This lecture followed one minibinder against a YdeI/OmpD-associated family protein from an unclassified *Zunongwangia*; the sequence used may be one domain of it. Structures and binding outcomes alike were computed, not measured, so every verdict here is a prediction.

Target sequence: MLKYVAEATANQKLGAIVKPEISKQLILPPELKDLFKKDEELKKDFAKLPDCKQREYGEYIIEAKKESTKQRRLEKIIPLIKKGVGLNDHYRKT
Starting design, the first current lead: EIKIKSLRFGPNGYISAVVYARKNGKLYRFNIRSRKEGKNYYRVRFYVFKLNKNGKFEEPGSSTRYLSSEPTEQFLRDVMDDLIEDVQ

The predicted pose of the binder on its target:
């Protein structure tokens, strides 16, 4: 069932107008700022990430509405940040 | 158990899907919107809704994911499972 959604996404043609070079300013959620105050090495690891991956992590935390969800997402991203990868990099196919 | 309710092409050339999943006797609905934005650039947005005992949807969860390769069925399943945990 889900394979049809994946196939449809993969088979889409690129639109003629995808030019999103507009650099968005990173809005760092307070929960992430607090984490970096306590862990300077994590802050350094995060700062090494490309801007797009930094935004992915920030949005992931901001999108969580419940506090328990925010905490679980924070715990999930710490090892990924330390590895120097983005939120979904392990699904790459080269 | 996962059932696709609908699969559509949305405005601006992206895929919109409504998917239902049942886990541990609870029903969840996902709105999944995905778009290929470049050769190795995909954006997939998920919304999850849990149906409570009164037949009303609880607070929605959401996640936006960016991939450098084609989304796979396993990717979609993993994100849906993650979102179910968030709204359980």
């Amino acid at each position: 069932m889900l394979k049809y959604v994946a196939e449809a996404t993969a088979n889409q043609k690129l639109g003629a107008i995808v030019k999103p070079e507009i650099s968005k300013q990173l809005i760092l959620p307070p929960e992430l700022k607090d984490l970096f105050k306590k862990d300077e090495e994590l802050k350094k690891d995060f700062a090494k990430l490309p801007d797009c991956k930094q935004r992915e992590y920030g949005e992931y935390i901001i999108e969580a509405k419940k506090e328990s969800t925010k905490q679980r997402r924070l715990e999930k991203i710490i090892p990924l940040i330390k590895k120097g990868v983005g939120l979904n990099d392990h699904y790459r196919k080269t | 158990e996962i059932k696709i309710k609908s699969l559509r092409f949305g405005p601006n050339g992206y895929i919109s899907a409504v998917v239902y999943a049942r886990k541990n006797g609870k029903l969840y609905r996902f709105n999944i919107r995905s778009r290929k934005e470049g050769k190795n650039y995909y954006r997939v947005r998920f919304y999850v809704f849990k149906l409570n005992k009164n037949g009303k949807f609880e607070e929605p969860g959401s996640s936006t994911r960016y991939l450098s390769s084609e989304p796979t069925e396993q990717f979609l399943r993993d994100v849906m499972d993650d979102l179910i945990e968030d709204v359980q």

The modelled binder sat against the target with two main surfaces. Its first strand and the loop before it lay along the target's N-terminal segment, with I4 against the target's M1 and V5. Its last helix and fourth strand covered a more charged area. There F75 and L67 rested on the target's N88 and Y91, D86 formed salt bridges with the target's R72 and R73, and D82 paired with the target's K76.

## Variant 1

The binder bearing L67->V, F75->N and D86->N was predicted to underperform the current lead, which stayed unchanged. L67 and F75 had both rested on the target's N88 and Y91, while D86 had paired with the target's R72 and R73 and hydrogen-bonded to its T69. The model could not place the new binder reliably, so no replacement contacts can be read. One likely factor is charge: asparagine is neutral and cannot form D86's salt bridges. The three replacements were not separated.

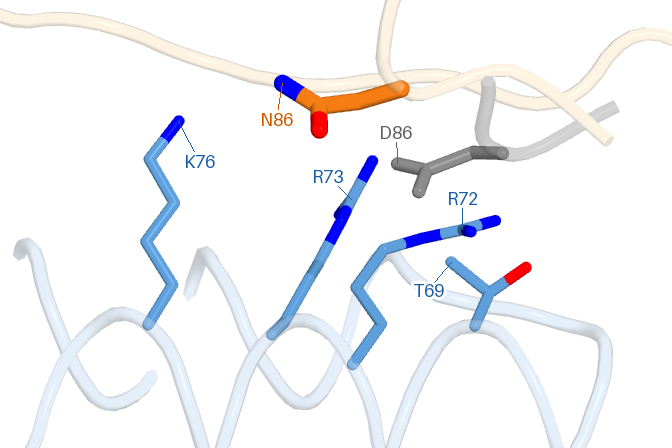
Binder replacement D86->N, old side chain gray and new one orange, laid onto the earlier pose near the target's T69, R72, R73 and K76 in blue. Dashes in these pictures mark polar contacts in a single prediction; a bond that most other predictions lack is treated as absent in the text.

## Variant 2

Looking at E37->M, M80->F, L83->W and D86->W together, the predicted binding verdict was unfavorable, and the lead was kept. M80 had rested on the target's L2, E37 and L83 had been marginal, and D86 had held the target's two arginines. Again the model gave no dependable placement. Tryptophan at 86 is bulky and uncharged, so it probably could not stand in for an acid beside R72 and R73.

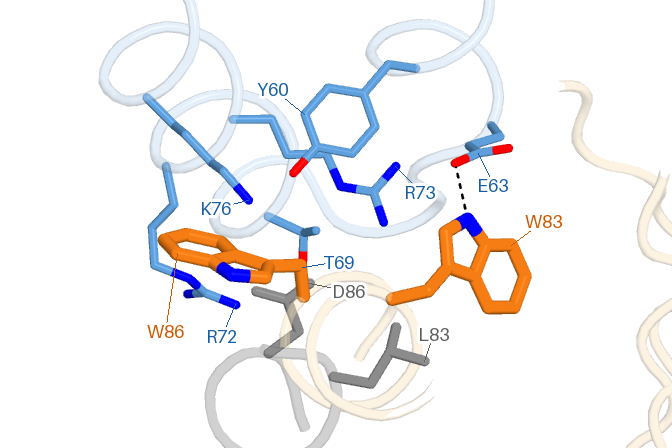
Binder replacements D86->W and L83->W near the target's Y60, E63, T69, R72, R73 and K76.

## Variant 3

Once S62->R, S63->A and S68->P were introduced, the binder became a much tighter one by prediction. All three were carried forward in a new current lead. S68 had only grazed the target's R92; P68 sat against both D89 and R92 of the target. S62's backbone hydrogen bond to the target's R73 disappeared, and R62 and A63 ended up only near the target's E63.

The whole pose shifted. R65, itself unchanged, now rested on the target's Y60 and formed a salt bridge with its E63, while I2, I4 and I15 lost contacts at the N-terminal segment. The gain may owe something to that new charge pairing, but no single replacement can claim it.

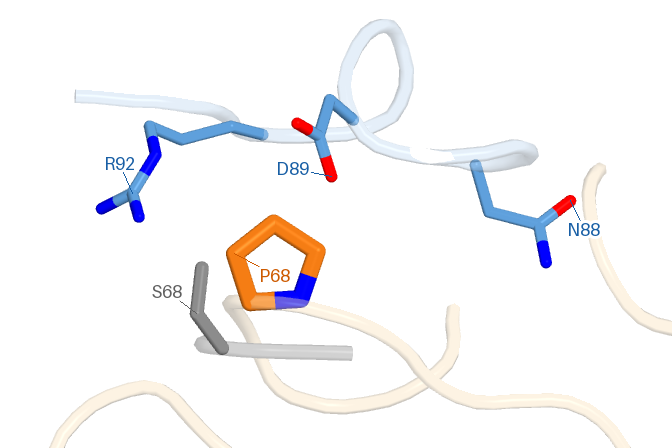
Binder replacement S68->P near the target's N88, D89 and R92.

## Variant 4

We looked next at T64->S, F75->L, D82->A and Q88->S. The predicted call: binding was strongly reduced, and the lead stood. T64 and Q88 had made backbone hydrogen bonds to the target's E63 and K66, F75 had covered N88 and Y91, and D82 now formed salt bridges with R72 and R73. None of this could be traced in the variant, which had no trustworthy pose. Alanine at 82 carries no charge to offer the arginines, which probably hurt.

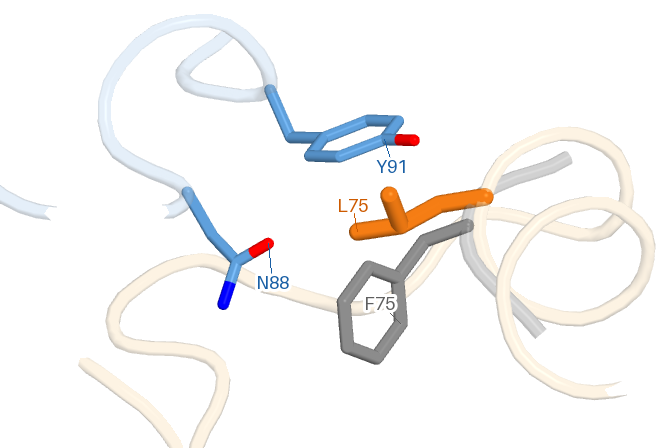
Binder replacement F75->L, laid onto the earlier pose, near the target's N88 and Y91.

## Variant 5

A note on L67->H, P68->S and V87->Y: predicted binding went down sharply, so the lead remained. This time there was a pose to read, though a shifted one. H67 rested on the target's Y91 instead of N88. S68, the original residue restored, only skimmed D89 and lost P68's contact with R92. Y87 gave up V87's contact with the target's K65. Y66 also lost its hydrogen bond to the target's E59. Serine is smaller than proline and offers less surface, a plausible part of the loss.

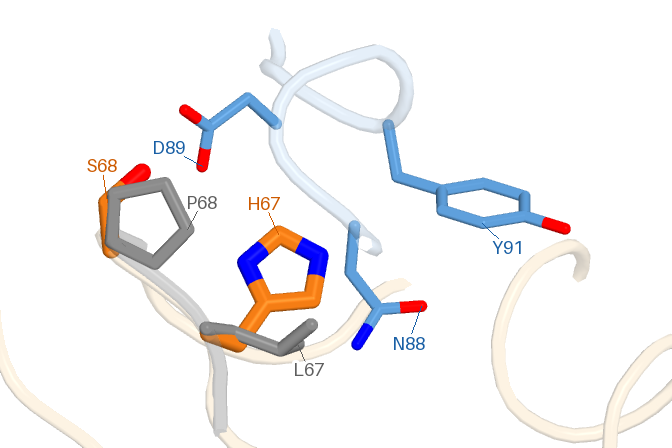
Binder replacements P68->S and L67->H, with the old binder laid onto the new pose, near the target's N88, D89 and Y91.

## Variant 6

The binder bearing Y41->F, D78->Q, L83->M and D86->E was predicted to fall far short of the current lead, which was retained. D78 had hydrogen-bonded to the target's Y91. D86 had bonded to T69 and to the backbone of K65 and K66, while Y41 and L83 had been peripheral. No pose could be trusted. Glutamate keeps the negative charge but is longer than aspartate, so charge alone may not satisfy position 86.

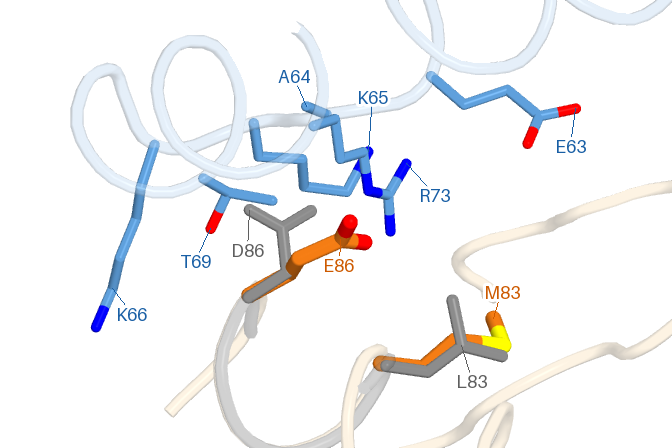
Binder replacements D86->E and L83->M, laid onto the earlier pose, near the target's E63, A64, K65, K66, T69 and R73.

## Variant 7

Looking at R65->P, P68->V and F75->Y, the predicted verdict was strongly unfavorable, and nothing was carried forward. R65 had paired with the target's E63 and rested on Y60, P68 had covered D89 and R92, and F75 had covered N88 and Y91. The new binder could not be placed with confidence. Proline has no positive charge to answer E63, a likely contributor.

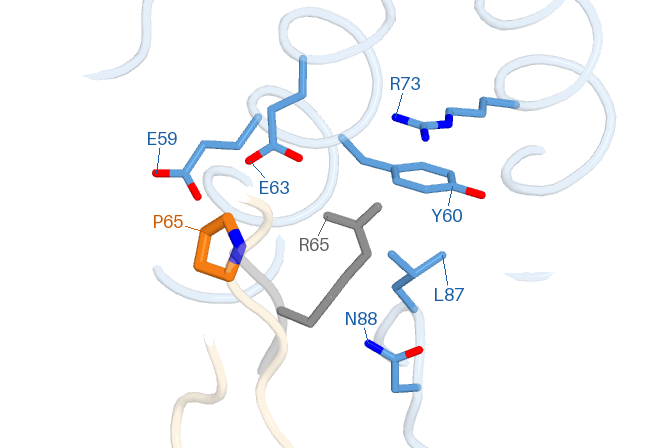
Binder replacement R65->P, laid onto the earlier pose, near the target's E59, Y60, E63, R73, L87 and N88.

## Variant 8

Once R62->A, Y66->E and D82->E were introduced, the binder became a far weaker one by prediction, and the lead held. R62 had been marginal, and D82 had paired with R72 and R73. Y66 had rested on the target's E56 and hydrogen-bonded to its E59. The variant's pose was unreliable. A glutamate at 66 would put negative charge near two target glutamates, so repulsion is a reasonable suspect.

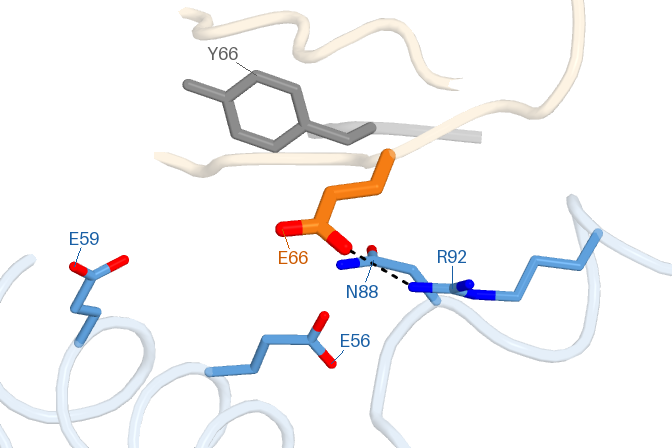
Binder replacement Y66->E near the target's E56, E59, N88 and R92.

## Variant 9

Next came Y66->H, F75->L, E85->P and D86->N. The predicted call: a large reduction in binding, with the lead unchanged. Y66 had covered E56, F75 had covered N88 and Y91, and E85 had formed a salt bridge with the target's R72, next to D86's bonds with T69, K65 and K66. No dependable pose emerged. Two acids were lost from a side facing a basic patch of the target, which probably weakened the attraction.

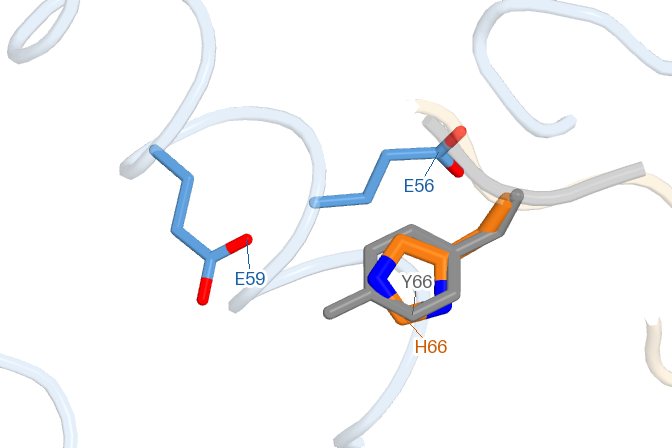
Binder replacement Y66->H, laid onto the earlier pose, near the target's E56 and E59.

## Variant 10

A note on I15->Y, L51->M, E59->Q and P60->V: predicted binding went up, and all four were carried into a new current lead. None of the old residues had a steady target contact, and of the new ones only V60 came near the target, at K65. The contacts do not explain the gain.

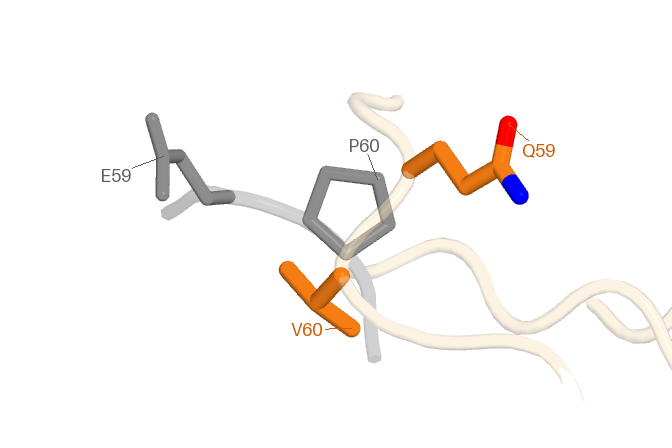
Binder replacements P60->V and E59->Q, with no target residue close enough to be drawn.

## Variant 11

The binder bearing N12->D, E37->L, Y41->R and L67->V was predicted to outperform the current lead, and it took over with all four replacements. Y41 had only brushed the target's C52, whereas R41 rested on it. V67 sat against the target's N88, D12 came near Q12, and L37 touched nothing steadily. The pose shifted, and E1, I4 and Y15 gained contacts with the target's K3, A6 and A8. The fuller N-terminal contact may have helped, though the responsible replacement is unknown.

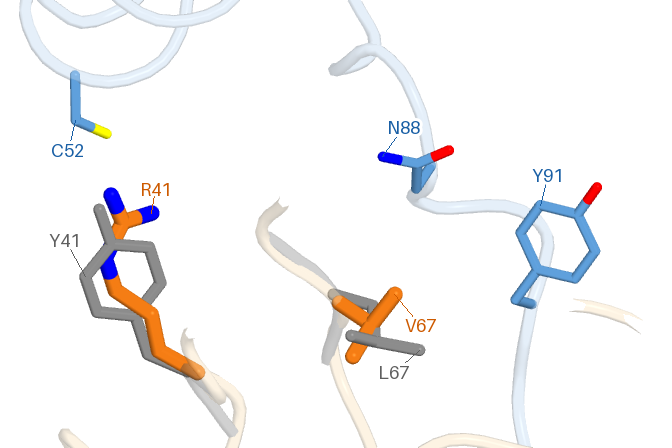
Binder replacements Y41->R and L67->V, with the old binder laid onto the new pose, near the target's C52, N88 and Y91.

## Variant 12

Looking at S16->T, A17->N and D81->V, the predicted verdict was neutral, and the lead was kept. S16 had shared a backbone hydrogen bond with the target's T9, A17 had touched A8, and D81 had bonded to Y4 and rested on L2. All of these contacts vanished as the pose shifted, and so did those of E1, Y15 and V18. Why this cost nothing is not clear from the contacts.

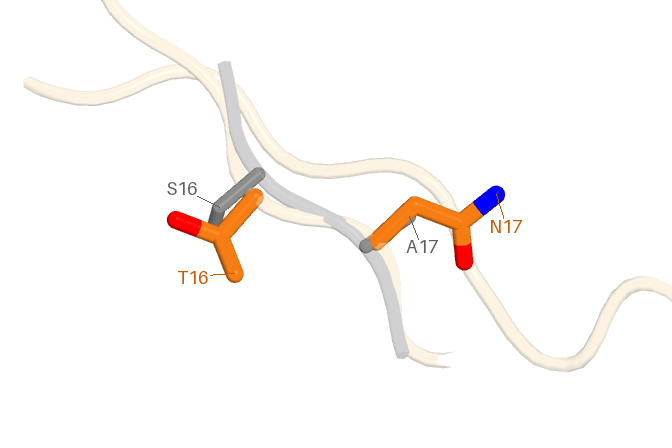
Binder replacements S16->T and A17->N, with the old binder laid onto the new pose and no target residue close enough to be drawn.

## Variant 13

Once R33->K, A63->K, F75->M and D86->L were introduced, the binder became much weaker by prediction, and the lead stayed. R33 had no steady contact and A63 only a marginal one with the target's E63. F75 had covered N88 and Y91, and D86 had bonded to T69, K65 and K66. The model offered no reliable pose. Leucine is uncharged and greasy, probably a poor substitute for an acid beside lysines.

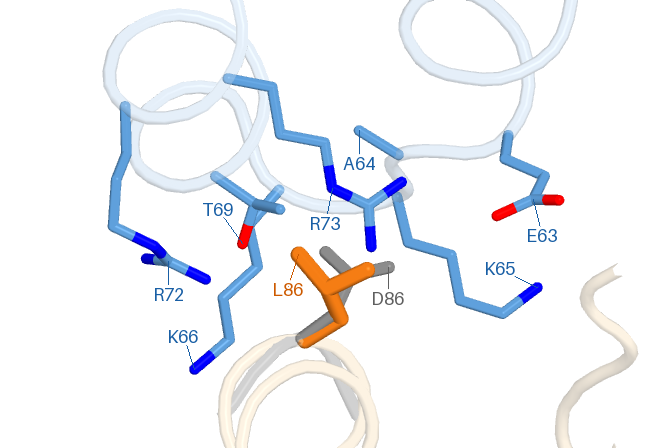
Binder replacement D86->L, laid onto the earlier pose, near the target's E63, A64, K65, K66, T69, R72 and R73.

## Variant 14

We then looked at R22->Q, D82->N and I84->V. The predicted call: reduced binding, with no change of lead. Q22 stayed near the target's M1 and L2, much as R22 had. N82 lost the salt bridges with R72 and R73, and V84 lost I84's contact with L2. Asparagine's missing charge is a likely part of the cost, though the smaller V84 may share it.

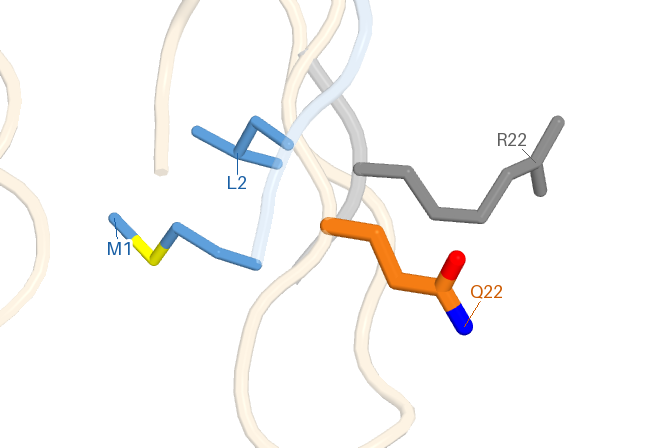
Binder replacement R22->Q near the target's M1 and L2.

## Variant 15

A note on S16->A, V18->I, K26->V and E70->P: predicted binding stayed about where it was, so the lead was retained. S16 and V18 lost backbone hydrogen bonds with the target's T9 and E7, and P70 could not keep E70's salt bridge with K93. K26 had touched nothing steadily. The lost contacts do not explain the level result.

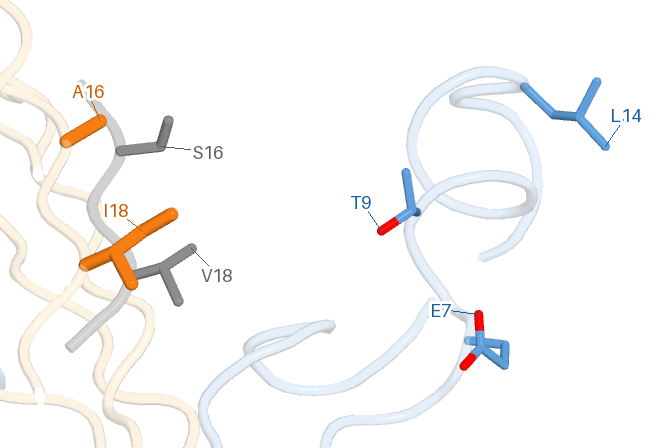
Binder replacements S16->A and V18->I near the target's E7, T9 and L14.

## Variant 16

The binder bearing Y14->F, Y15->H, R41->F and R62->Y was predicted to underperform the current lead, which stood. Y15 lost the target's A8, R41 lost C52, and F14 lost a marginal contact. Y62 did gain the target's P20, and S69 gained K93, but E1, S16 and A17 lost their contacts as the pose shifted. That broad loss along the first strand may outweigh the gains.

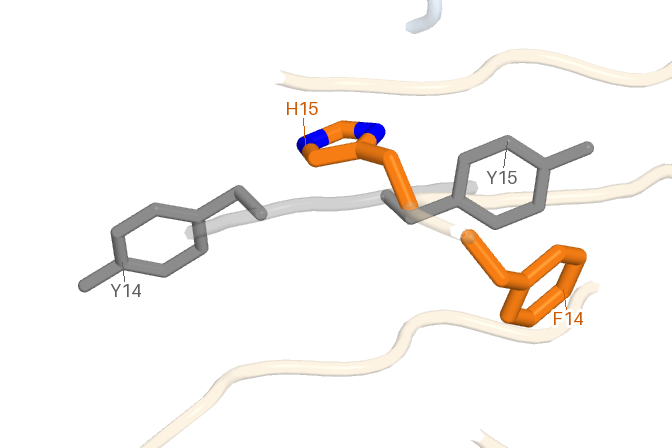
Binder replacements Y14->F and Y15->H, with the old binder laid onto the new pose and no target residue close enough to be drawn.

## What this target wants

The best design overall was the one from Variant 11, which also contains the replacements of Variants 3 and 10. It was predicted to bind far better than the start.

Final design: EIKIKSLRFGPDGYYSAVVYARKNGKLYRFNIRSRKLGKNRYRVRFYVFKMNKNGKFEQVGRATRYVPSEPTEQFLRDVMDDLIEDVQ

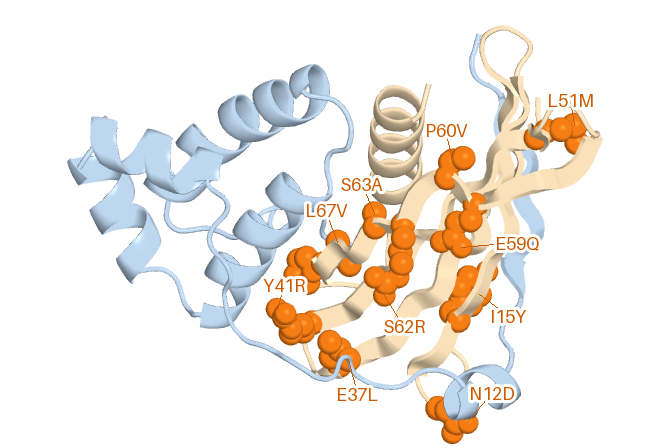
The whole final complex, target pale blue and binder pale orange, with side chains that differ from the start shown as orange spheres.

The predictions favor acids on the last helix, facing the target's K65, K66, R72 and R73. Aspartate at 86 looks best kept: asparagine, tryptophan, glutamate and leucine all appeared in losing variants. Aspartate at 82 follows the same pattern against alanine, glutamate and asparagine. Position 75 favors phenylalanine over N88 and Y91, since asparagine, leucine, tyrosine and methionine all came with losses. These replacements always arrived in company, so the evidence is suggestive, not isolated.

On the fourth strand and the loop after it, the predictions favor arginine at 65 to meet E63, tyrosine at 66 beside E56, and proline at 68 against D89 and R92. Position 67 accepted valine in a winning set, while histidine came with a loss. At the N-terminal segment, the first strand tolerated some changes: replacing S16, A17 or V18 did not always cost binding, nor did losing the salt bridge from E70.

What to avoid, on this evidence, is stripping negative charge from the last helix, placing it at 66 near the target's glutamates, or removing the positive charge at 65.